Editing a nanobody against the molybdopterin synthase sulfur carrier subunit

A phenylalanine on an N-terminal strand, with several arginines nearby, was the most distinctive residue of this site. The target was the molybdopterin synthase sulfur carrier subunit from Planctomycetota, and the binder was a nanobody. All structures and outcomes here were computed, and none was confirmed by experiment.

Target: MEVQVRLFAGFREGRFNRRAVEVPDGSCLGDLFEQLDLPKGRATIRMVNGRHAELDCPLAADDVVAIFPAIAGG

Starting nanobody: QVQLVESGGGLVQAGGSLRLSCAASGSISDDDIVGWYRQAPGKQRELVAAIVSEDLTIYADSVKGRFTLSRDNAKNTVYLQMNSLKPEDTAVYYCNVESDDEYWGQGTQVTVSS

In silico complex, binder last:
Amino acid sequence: MEVQVRLFAGFREGRFNRRAVEVPDGSCLGDLFEQLDLPKGRATIRMVNGRHAELDCPLAADDVVAIFPAIAGG
Amino acid sequence: QVQLVESGGGLVQAGGSLRLSCAASGSISDDDIVGWYRQAPGKQRELVAAIVSEDLTIYADSVKGRFTLSRDNAKNTVYLQMNSLKPEDTAVYYCNVESDDEYWGQGTQVTVSS
Repeated sequence: MEVQVRLFAGFREGRFNRRAVEVPDGSCLGDLFEQLDLPKGRATIRMVNGRHAELDCPLAADDVVAIFPAIAGG
Repeated sequence: QVQLVESGGGLVQAGGSLRLSCAASGSISDDDIVGWYRQAPGKQRELVAAIVSEDLTIYADSVKGRFTLSRDNAKNTVYLQMNSLKPEDTAVYYCNVESDDEYWGQGTQVTVSS
């Protein structure tokens, strides 16, 4: 299944700004983080379809995922 | 290209209030994330509040119930109402827009005396 992913600030470096990402059916947000090699710590704000989500949040096809830092440099 | 200009910072007594304004020059999309970060001396810049979507505004735990983030699309301006200020709120406050690029203001100093 595909999900729409927006990455912000330092999470873009070596990755992308915005992309449709293929994930296995039944994946959760944490599986997406592992696939993208994203940090799972307290410095990360996670949004699925405009709502705050935890790493165990199940994903569905065409979900919109936004990931940005709670602590920014710049 | 978006330019951001913060205003409204200053010196205030503990328990007081300030209202920060961030005027944007250029277009801000409804899909953009707008908000405020702050940086105290010797610390990393941390999120204070962000409007993530039409239905969701996120606040740092340390400011919940005291700060209110709002947006005036007609004036292309974002406001941070800060009530019940504490000395630990002392920092430089930065306006931020996260779109395809990230945009930052120059910062406005907020100092809360005990």

Residues are numbered sequentially along each chain, without an antibody numbering scheme, and edited positions always belong to the binder. The starting nanobody could not be placed on the target with confidence.

Trial 1. The edits were Ser53Tyr and Leu56Met, both in CDR2. Predicted affinity was roughly maintained. This variant did adopt a pose, with both new side chains against target Gly50 and Tyr53 also against target Val64. Those contacts brought no clear advantage, so the starting sequence was kept.

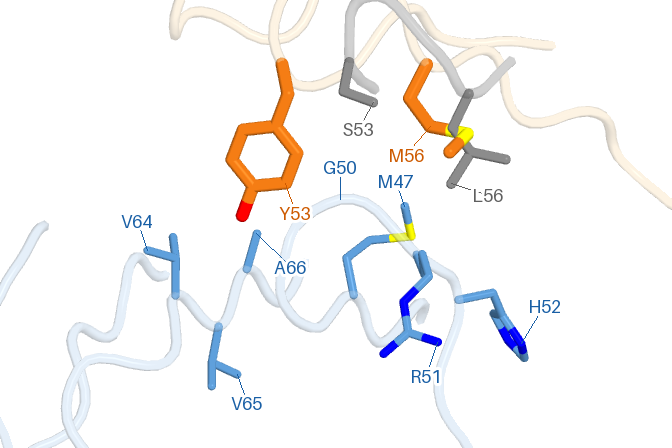
Leu56Met and Ser53Tyr near target Met47, Gly50 and Val64, with old side chains in gray, new ones in orange and target residues in blue. The close-ups each come from a single predicted structure, whose polar contacts are dashed; the description keeps to bonds found in a majority of the models.

Trial 2. As a result of Ser53Arg and Leu56Val in CDR2, with Ser99Gly and Asp100Ser in CDR3, predicted affinity fell. There was no reliable pose to explain why. Adding an arginine and removing an acid might have suited an arginine-bearing site poorly, but that was only a guess from charge.

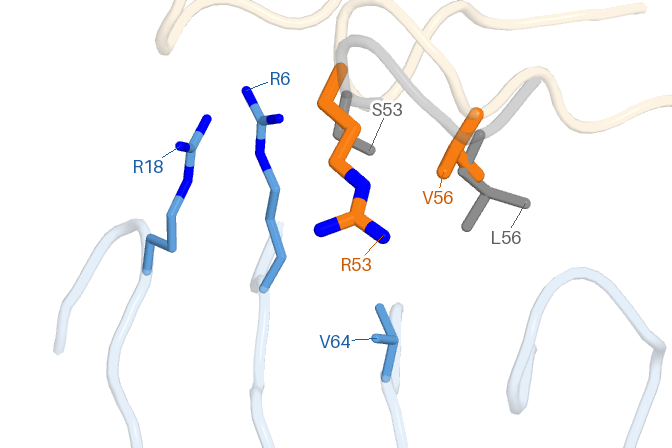
Leu56Val and Ser53Arg near target Arg6, Arg18 and Val64, with the old binder laid onto the new pose.

Trial 3. Introducing Ile33Arg, Ser53Leu and Ser99Pro, one in each CDR, decreased predicted affinity. The binder's placement again remained uncertain, leaving no contacts to interpret. The starting sequence was still the best design so far.

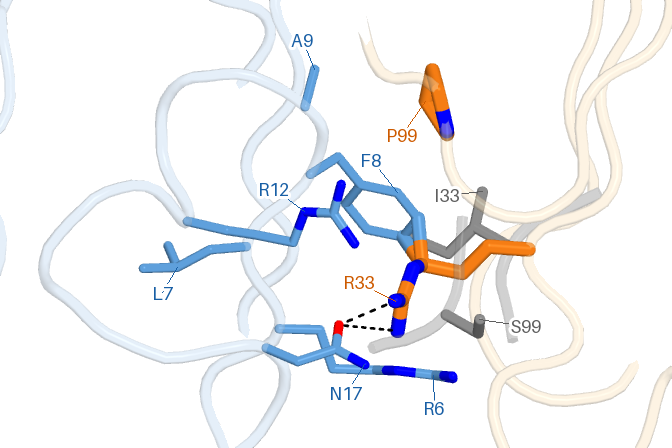
Ile33Arg and Ser99Pro near target Phe8, Ala9 and Arg12, with the old binder superimposed on the new pose.

Trial 4. Ile33Leu in CDR1 was paired with Leu56Gly in CDR2. Predicted affinity improved, and both edits were carried forward. A defined pose appeared, with Leu33 resting against target Phe8 and Phe68 and Gly56 just grazing target Met47 and Gly50. Leucine, which branches farther from the backbone than isoleucine, may have fitted the rings better, while glycine may have given CDR2 room to settle. Either edit could have been responsible.

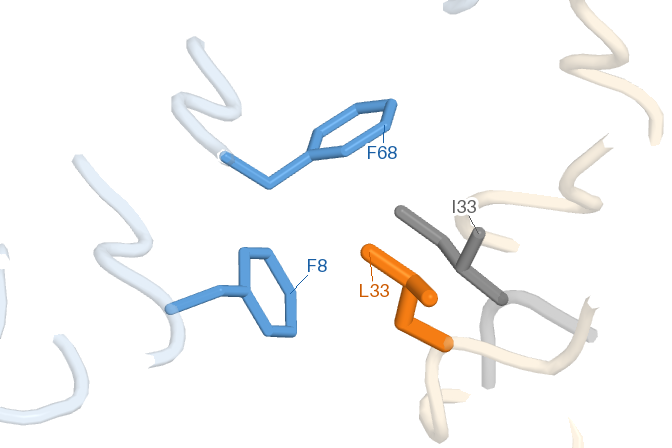
Ile33Leu beside target Phe8 and Phe68.

Trial 5. With Asp32Glu and Val34Ala in CDR1 and Ser53Thr in CDR2, predicted affinity was gained, making this the best design so far. Asp32 had only brushed target Arg6. The longer Glu32 made a backbone hydrogen bond to it, lay against target Phe8 and Arg18, and formed salt bridges with Arg12 and Arg18. Thr53 also gained a backbone hydrogen bond to target Arg6, while position 34 had no steady contact before or after. Elsewhere, binder Val52 reached target Met47 and binder Glu98 bonded to the backbone of target Ala9, though binder Asp31 lost its arginine contacts. The gain may have come from this wider rearrangement.

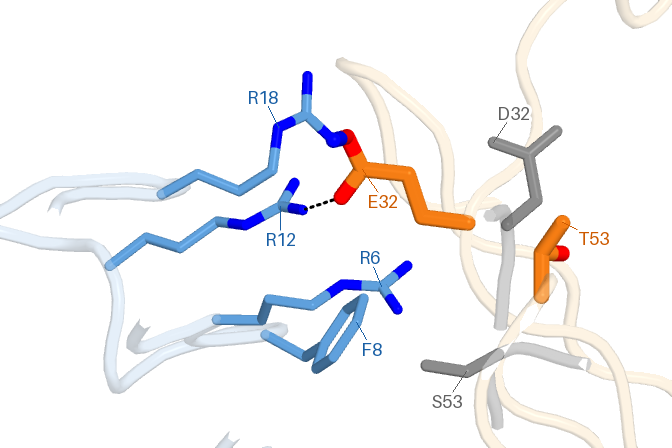
Asp32Glu and Ser53Thr with target Arg6, Phe8, Arg12 and Arg18.

Trial 6. Introducing Val52Thr, Ile58Val and Ser99Arg lowered predicted affinity. In CDR2, Val52 had packed against target Phe8, Met47 and Phe68, whereas Thr52 only skimmed Met47 and Gly50. Val58 traded target His52 for Ile45, and Arg99 kept the backbone hydrogen bond to target Arg12. One salt bridge was gained elsewhere and another lost. A hydroxyl on a hydrophobic patch was a plausible cost, as was a positive charge near target Arg12.

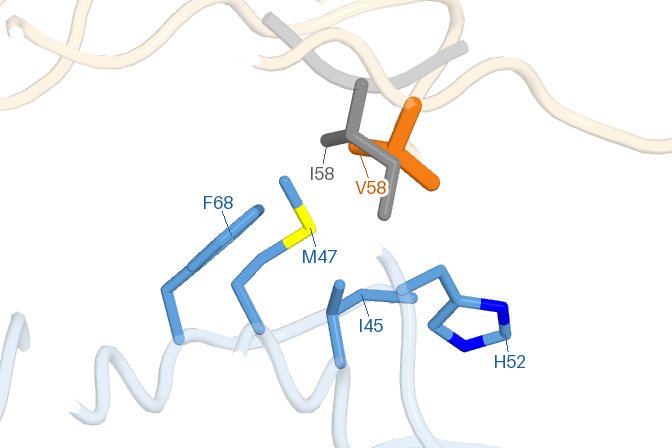
Ile58Val among target Ile45, Met47, His52 and Phe68.

Trial 7. This trial combined Glu32Gln, Asp55Leu, Thr57Ile and Ser99Pro. Predicted affinity worsened sharply, and the binder no longer had a dependable pose. Glutamine lacked the charge that Glu32 had offered target Arg12 and Arg18, and proline may have distorted the CDR3 backbone where Ser99 had bonded to target Arg12. Positions 55 and 57 had made little or no contact, but the blame could not be assigned to one edit.

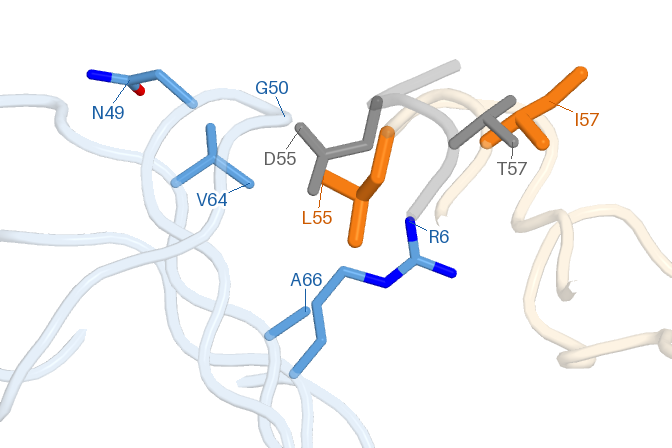
Asp55Leu and Thr57Ile near target Arg6, Asn49, Gly50 and Val64.

Trial 8. As a result of Glu32Ser, Asp55Glu and Ile58Leu, predicted affinity declined. Glu55 turned glancing contacts into a salt bridge with target Arg6, a backbone bond with Gly50 and packing against Gly50, Val64 and Ala66. Leu58 added target Ile45. However, Ser32 gave up both salt bridges, and binder Val52 left target Met47. The losses apparently outweighed the gains, even with binder Asp31 pairing with target Arg18 again.

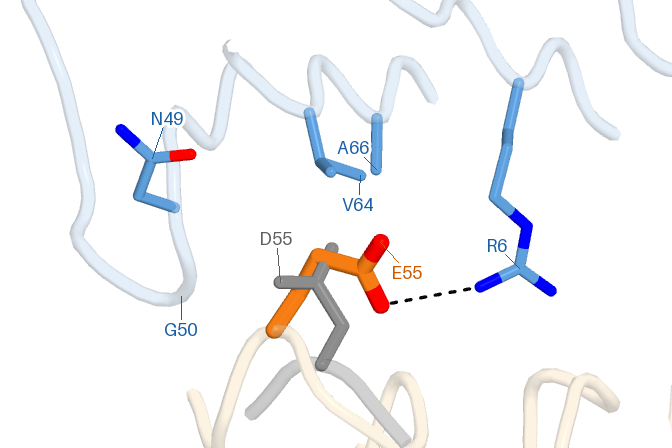
Asp55Glu with target Arg6, Gly50, Val64 and Ala66.

Trial 9. Introducing Glu32Asp, Thr53Ser, Glu98Asp and Asp100Gly increased predicted affinity, and all four were kept. The first two restored the starting residues, and binder Asp31 took over the salt bridge to target Arg18. In CDR3, Asp98 still touched target Phe8 and bonded to the Ala9 backbone, and it added a salt bridge to target Arg12. Gly100 stayed peripheral, while binder Ser99 lost its bond to that arginine. The shorter acid at 98 may have placed its charge better, making Glu32 dispensable.

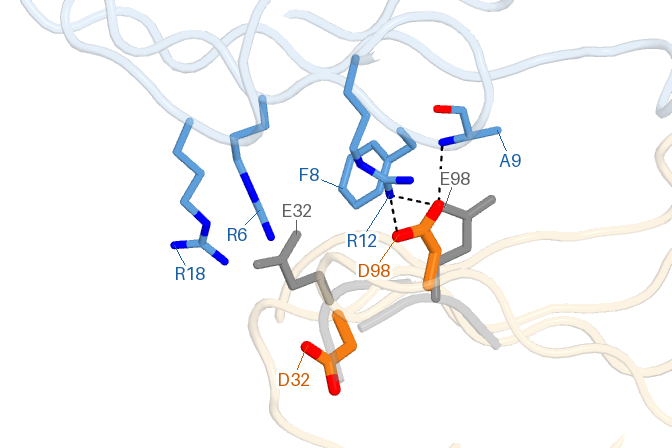
Glu98Asp and Glu32Asp with target Arg6, Phe8, Ala9, Arg12 and Arg18.

Trial 10. The edits were Leu33Ile, Val52Ile, Ser53Thr and Gly100Asp. Predicted affinity worsened. Ile33 still met both target phenylalanines, Thr53 made no steady contact, and Asp100 gained a hydrogen bond to target Asn17. Val52 had contacted target Arg6, Phe8 and Ala66 in the parent, whereas Ile52 sat against Met47 and Phe68. The contacts gave no clear explanation, though a poorer fit at 33 or 52 was possible.

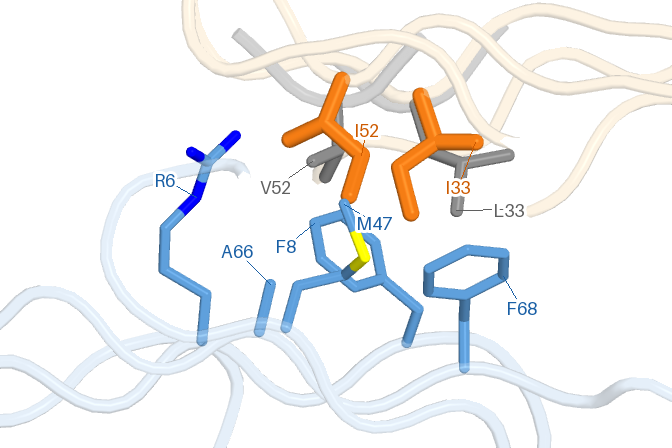
Val52Ile and Leu33Ile near target Arg6, Phe8, Met47 and Phe68.

Trial 11. Through Thr57Ile, Ile58Tyr and Asp101Asn, predicted affinity was gained, and this became the best design so far. Tyr58 stayed against target Ile45, Met47 and His52 but left Phe68, and binder Leu47 lost target Ile45. Positions 57 and 101 remained marginal. No new contact accounted for the gain, although a broad aromatic ring may have covered its patch better than isoleucine had.

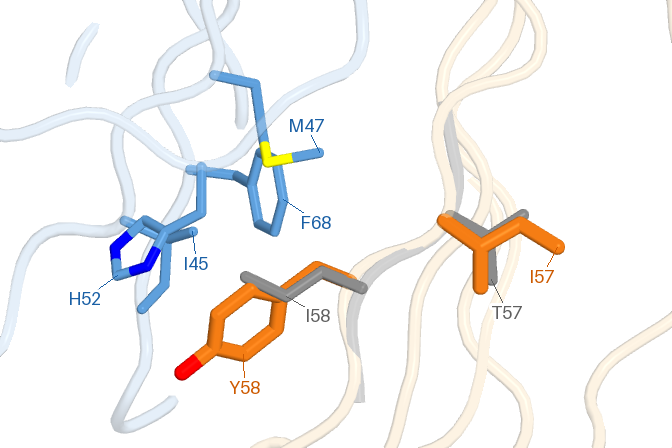
Ile58Tyr and Thr57Ile with target Ile45, Met47, His52 and Phe68.

Trial 12. Introducing Leu33Phe, Ile57Met, Ser99Gln and Gly100Lys greatly decreased predicted affinity. Phe33 and Met57 kept their predecessors' partners, and Gln99 added hydrogen bonds to target Ala9 and Arg12. Lys100, however, lost the backbone bond that Gly100 had by then formed with target Arg12. In the binder's framework, Tyr37 and Arg45 lost contacts with target Pro69 and Ala72, respectively. Extra bulk at 33, or a lysine near an arginine, may have shifted the whole nanobody.

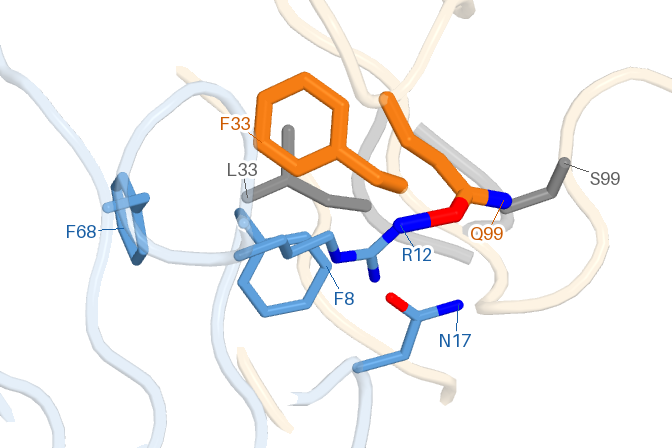
Leu33Phe and Ser99Gln near target Phe8, Arg12, Asn17 and Phe68.

Trial 13. Asn101Glu and Glu102Phe were made together in CDR3. Predicted affinity worsened. Position 101 still only brushed target Arg12, and position 102 still lay against target Ala9, so the new ring found no additional partner. Binder Arg45 lost its packing against target Ala72, but the local contacts did not explain the decline.

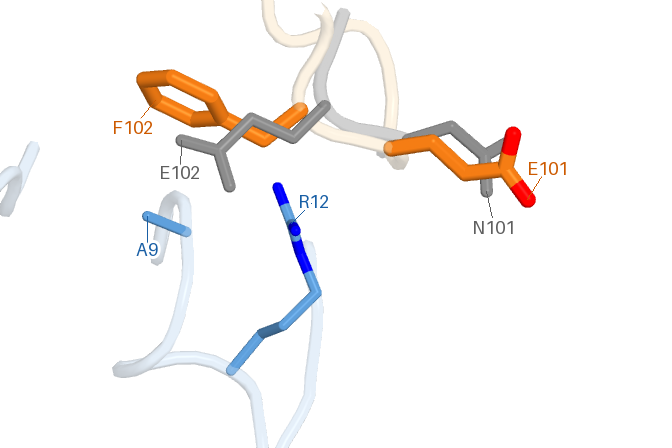
Glu102Phe and Asn101Glu beside target Ala9 and Arg12.

Trial 14. As a result of Gly56Glu and Asp98Ile, much predicted affinity was lost. Glu56 gained a hydrogen bond to the backbone of target Gly50. Ile98 packed against target Phe8 and Ala9, but could supply neither the Arg12 salt bridge nor the hydrogen bond to Ala9. Binder Ala50, Gly100 and Glu102 also lost contacts. Removing the carboxylate was a likely cause, although replacing the glycine could have contributed.

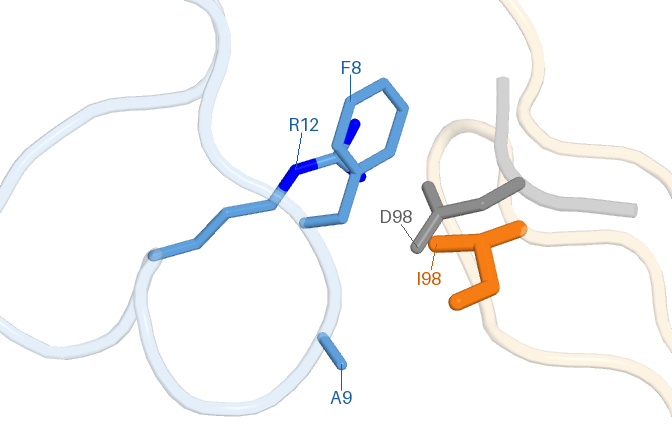
Asp98Ile with target Phe8, Ala9 and Arg12.

Trial 15. Introducing Asp31Glu and Tyr58Phe left predicted affinity essentially unchanged, and neither was adopted. Glu31 preserved the backbone hydrogen bond to target Arg6 and the salt bridge to Arg18, while Phe58 covered the same target residues as tyrosine. Unless opposing effects cancelled, the acid's length at 31 and the hydroxyl at 58 mattered little.

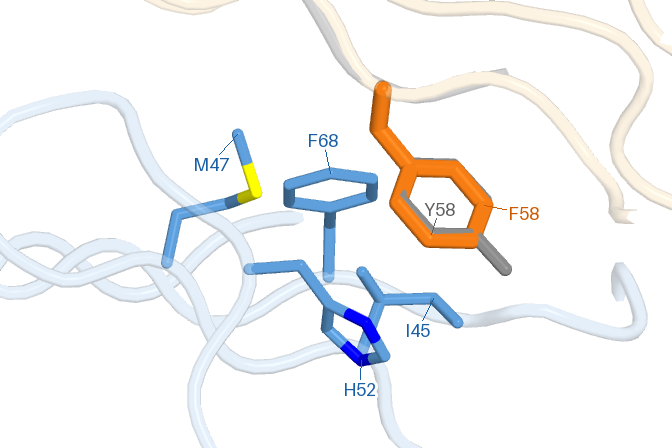
Tyr58Phe among target Ile45, Met47, His52 and Phe68.

Trial 16. Gly56Trp was paired with Asp98Tyr. Predicted affinity worsened greatly. Trp56 spread across target Met47, Asn49, Gly50, Val64 and Ala66, far beyond glycine's reach. Tyr98 kept only a packing contact with target Ala9, without aspartate's hydrogen bond, salt bridge or Phe8 contact. As in trial 14, added packing seemed a poor substitute for those polar interactions, though positions 56 and 98 again changed together.

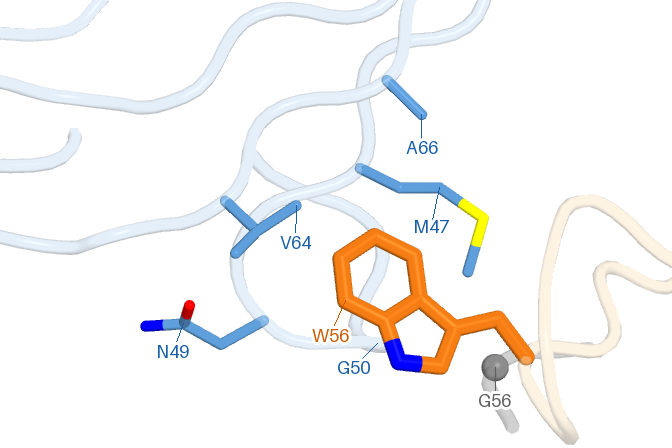
Gly56Trp near target Met47, Asn49, Gly50, Val64 and Ala66.

The best design overall came from trial 11. It carried Ile33Leu, Val34Ala, Leu56Gly, Thr57Ile, Ile58Tyr, Glu98Asp, Asp100Gly and Asp101Asn. Its interface was modelled with confidence, and its predicted affinity was far better than that of the start.

Final nanobody: QVQLVESGGGLVQAGGSLRLSCAASGSISDDDLAGWYRQAPGKQRELVAAIVSEDGIYYADSVKGRFTLSRDNAKNTVYLQMNSLKPEDTAVYYCNVDSGNEYWGQGTQVTVSS

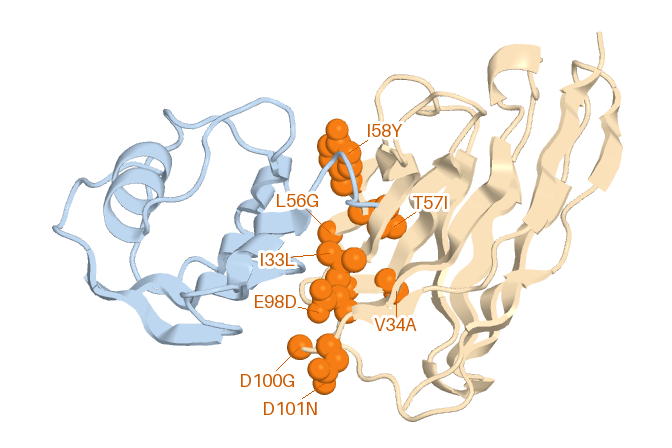
The whole final complex, with the target in pale blue, the binder in pale orange and side chains that differ from the start as orange spheres.

The predictions favored compact hydrophobic side chains over the target's phenylalanines: binder Leu33 on Phe8 and Phe68, with binder Ala50 and Val52 also on Phe68. An aromatic ring at binder position 58, either tyrosine or phenylalanine, suited target Ile45, Met47 and His52. The binder's framework contributed too, with Tyr37, Gln44, Arg45, Leu47 and Trp104 holding the target's tail from Pro69 to Ala72.

Around that core, the predictions favored acids paired with the target's arginines. Binder Asp98 served both target Arg12 and the Ala9 backbone, and either acid at binder position 31 served target Arg18. Glycine was preferred at binder positions 56 and 100. Designs fared worse when they included a hydrophobic or aromatic residue at 98 together with bulk at 56, a replacement for Leu33 or Val52, proline at 99, or a positive charge at 99 or 100. Since every trial combined edits, these preferences remained inferences about each position.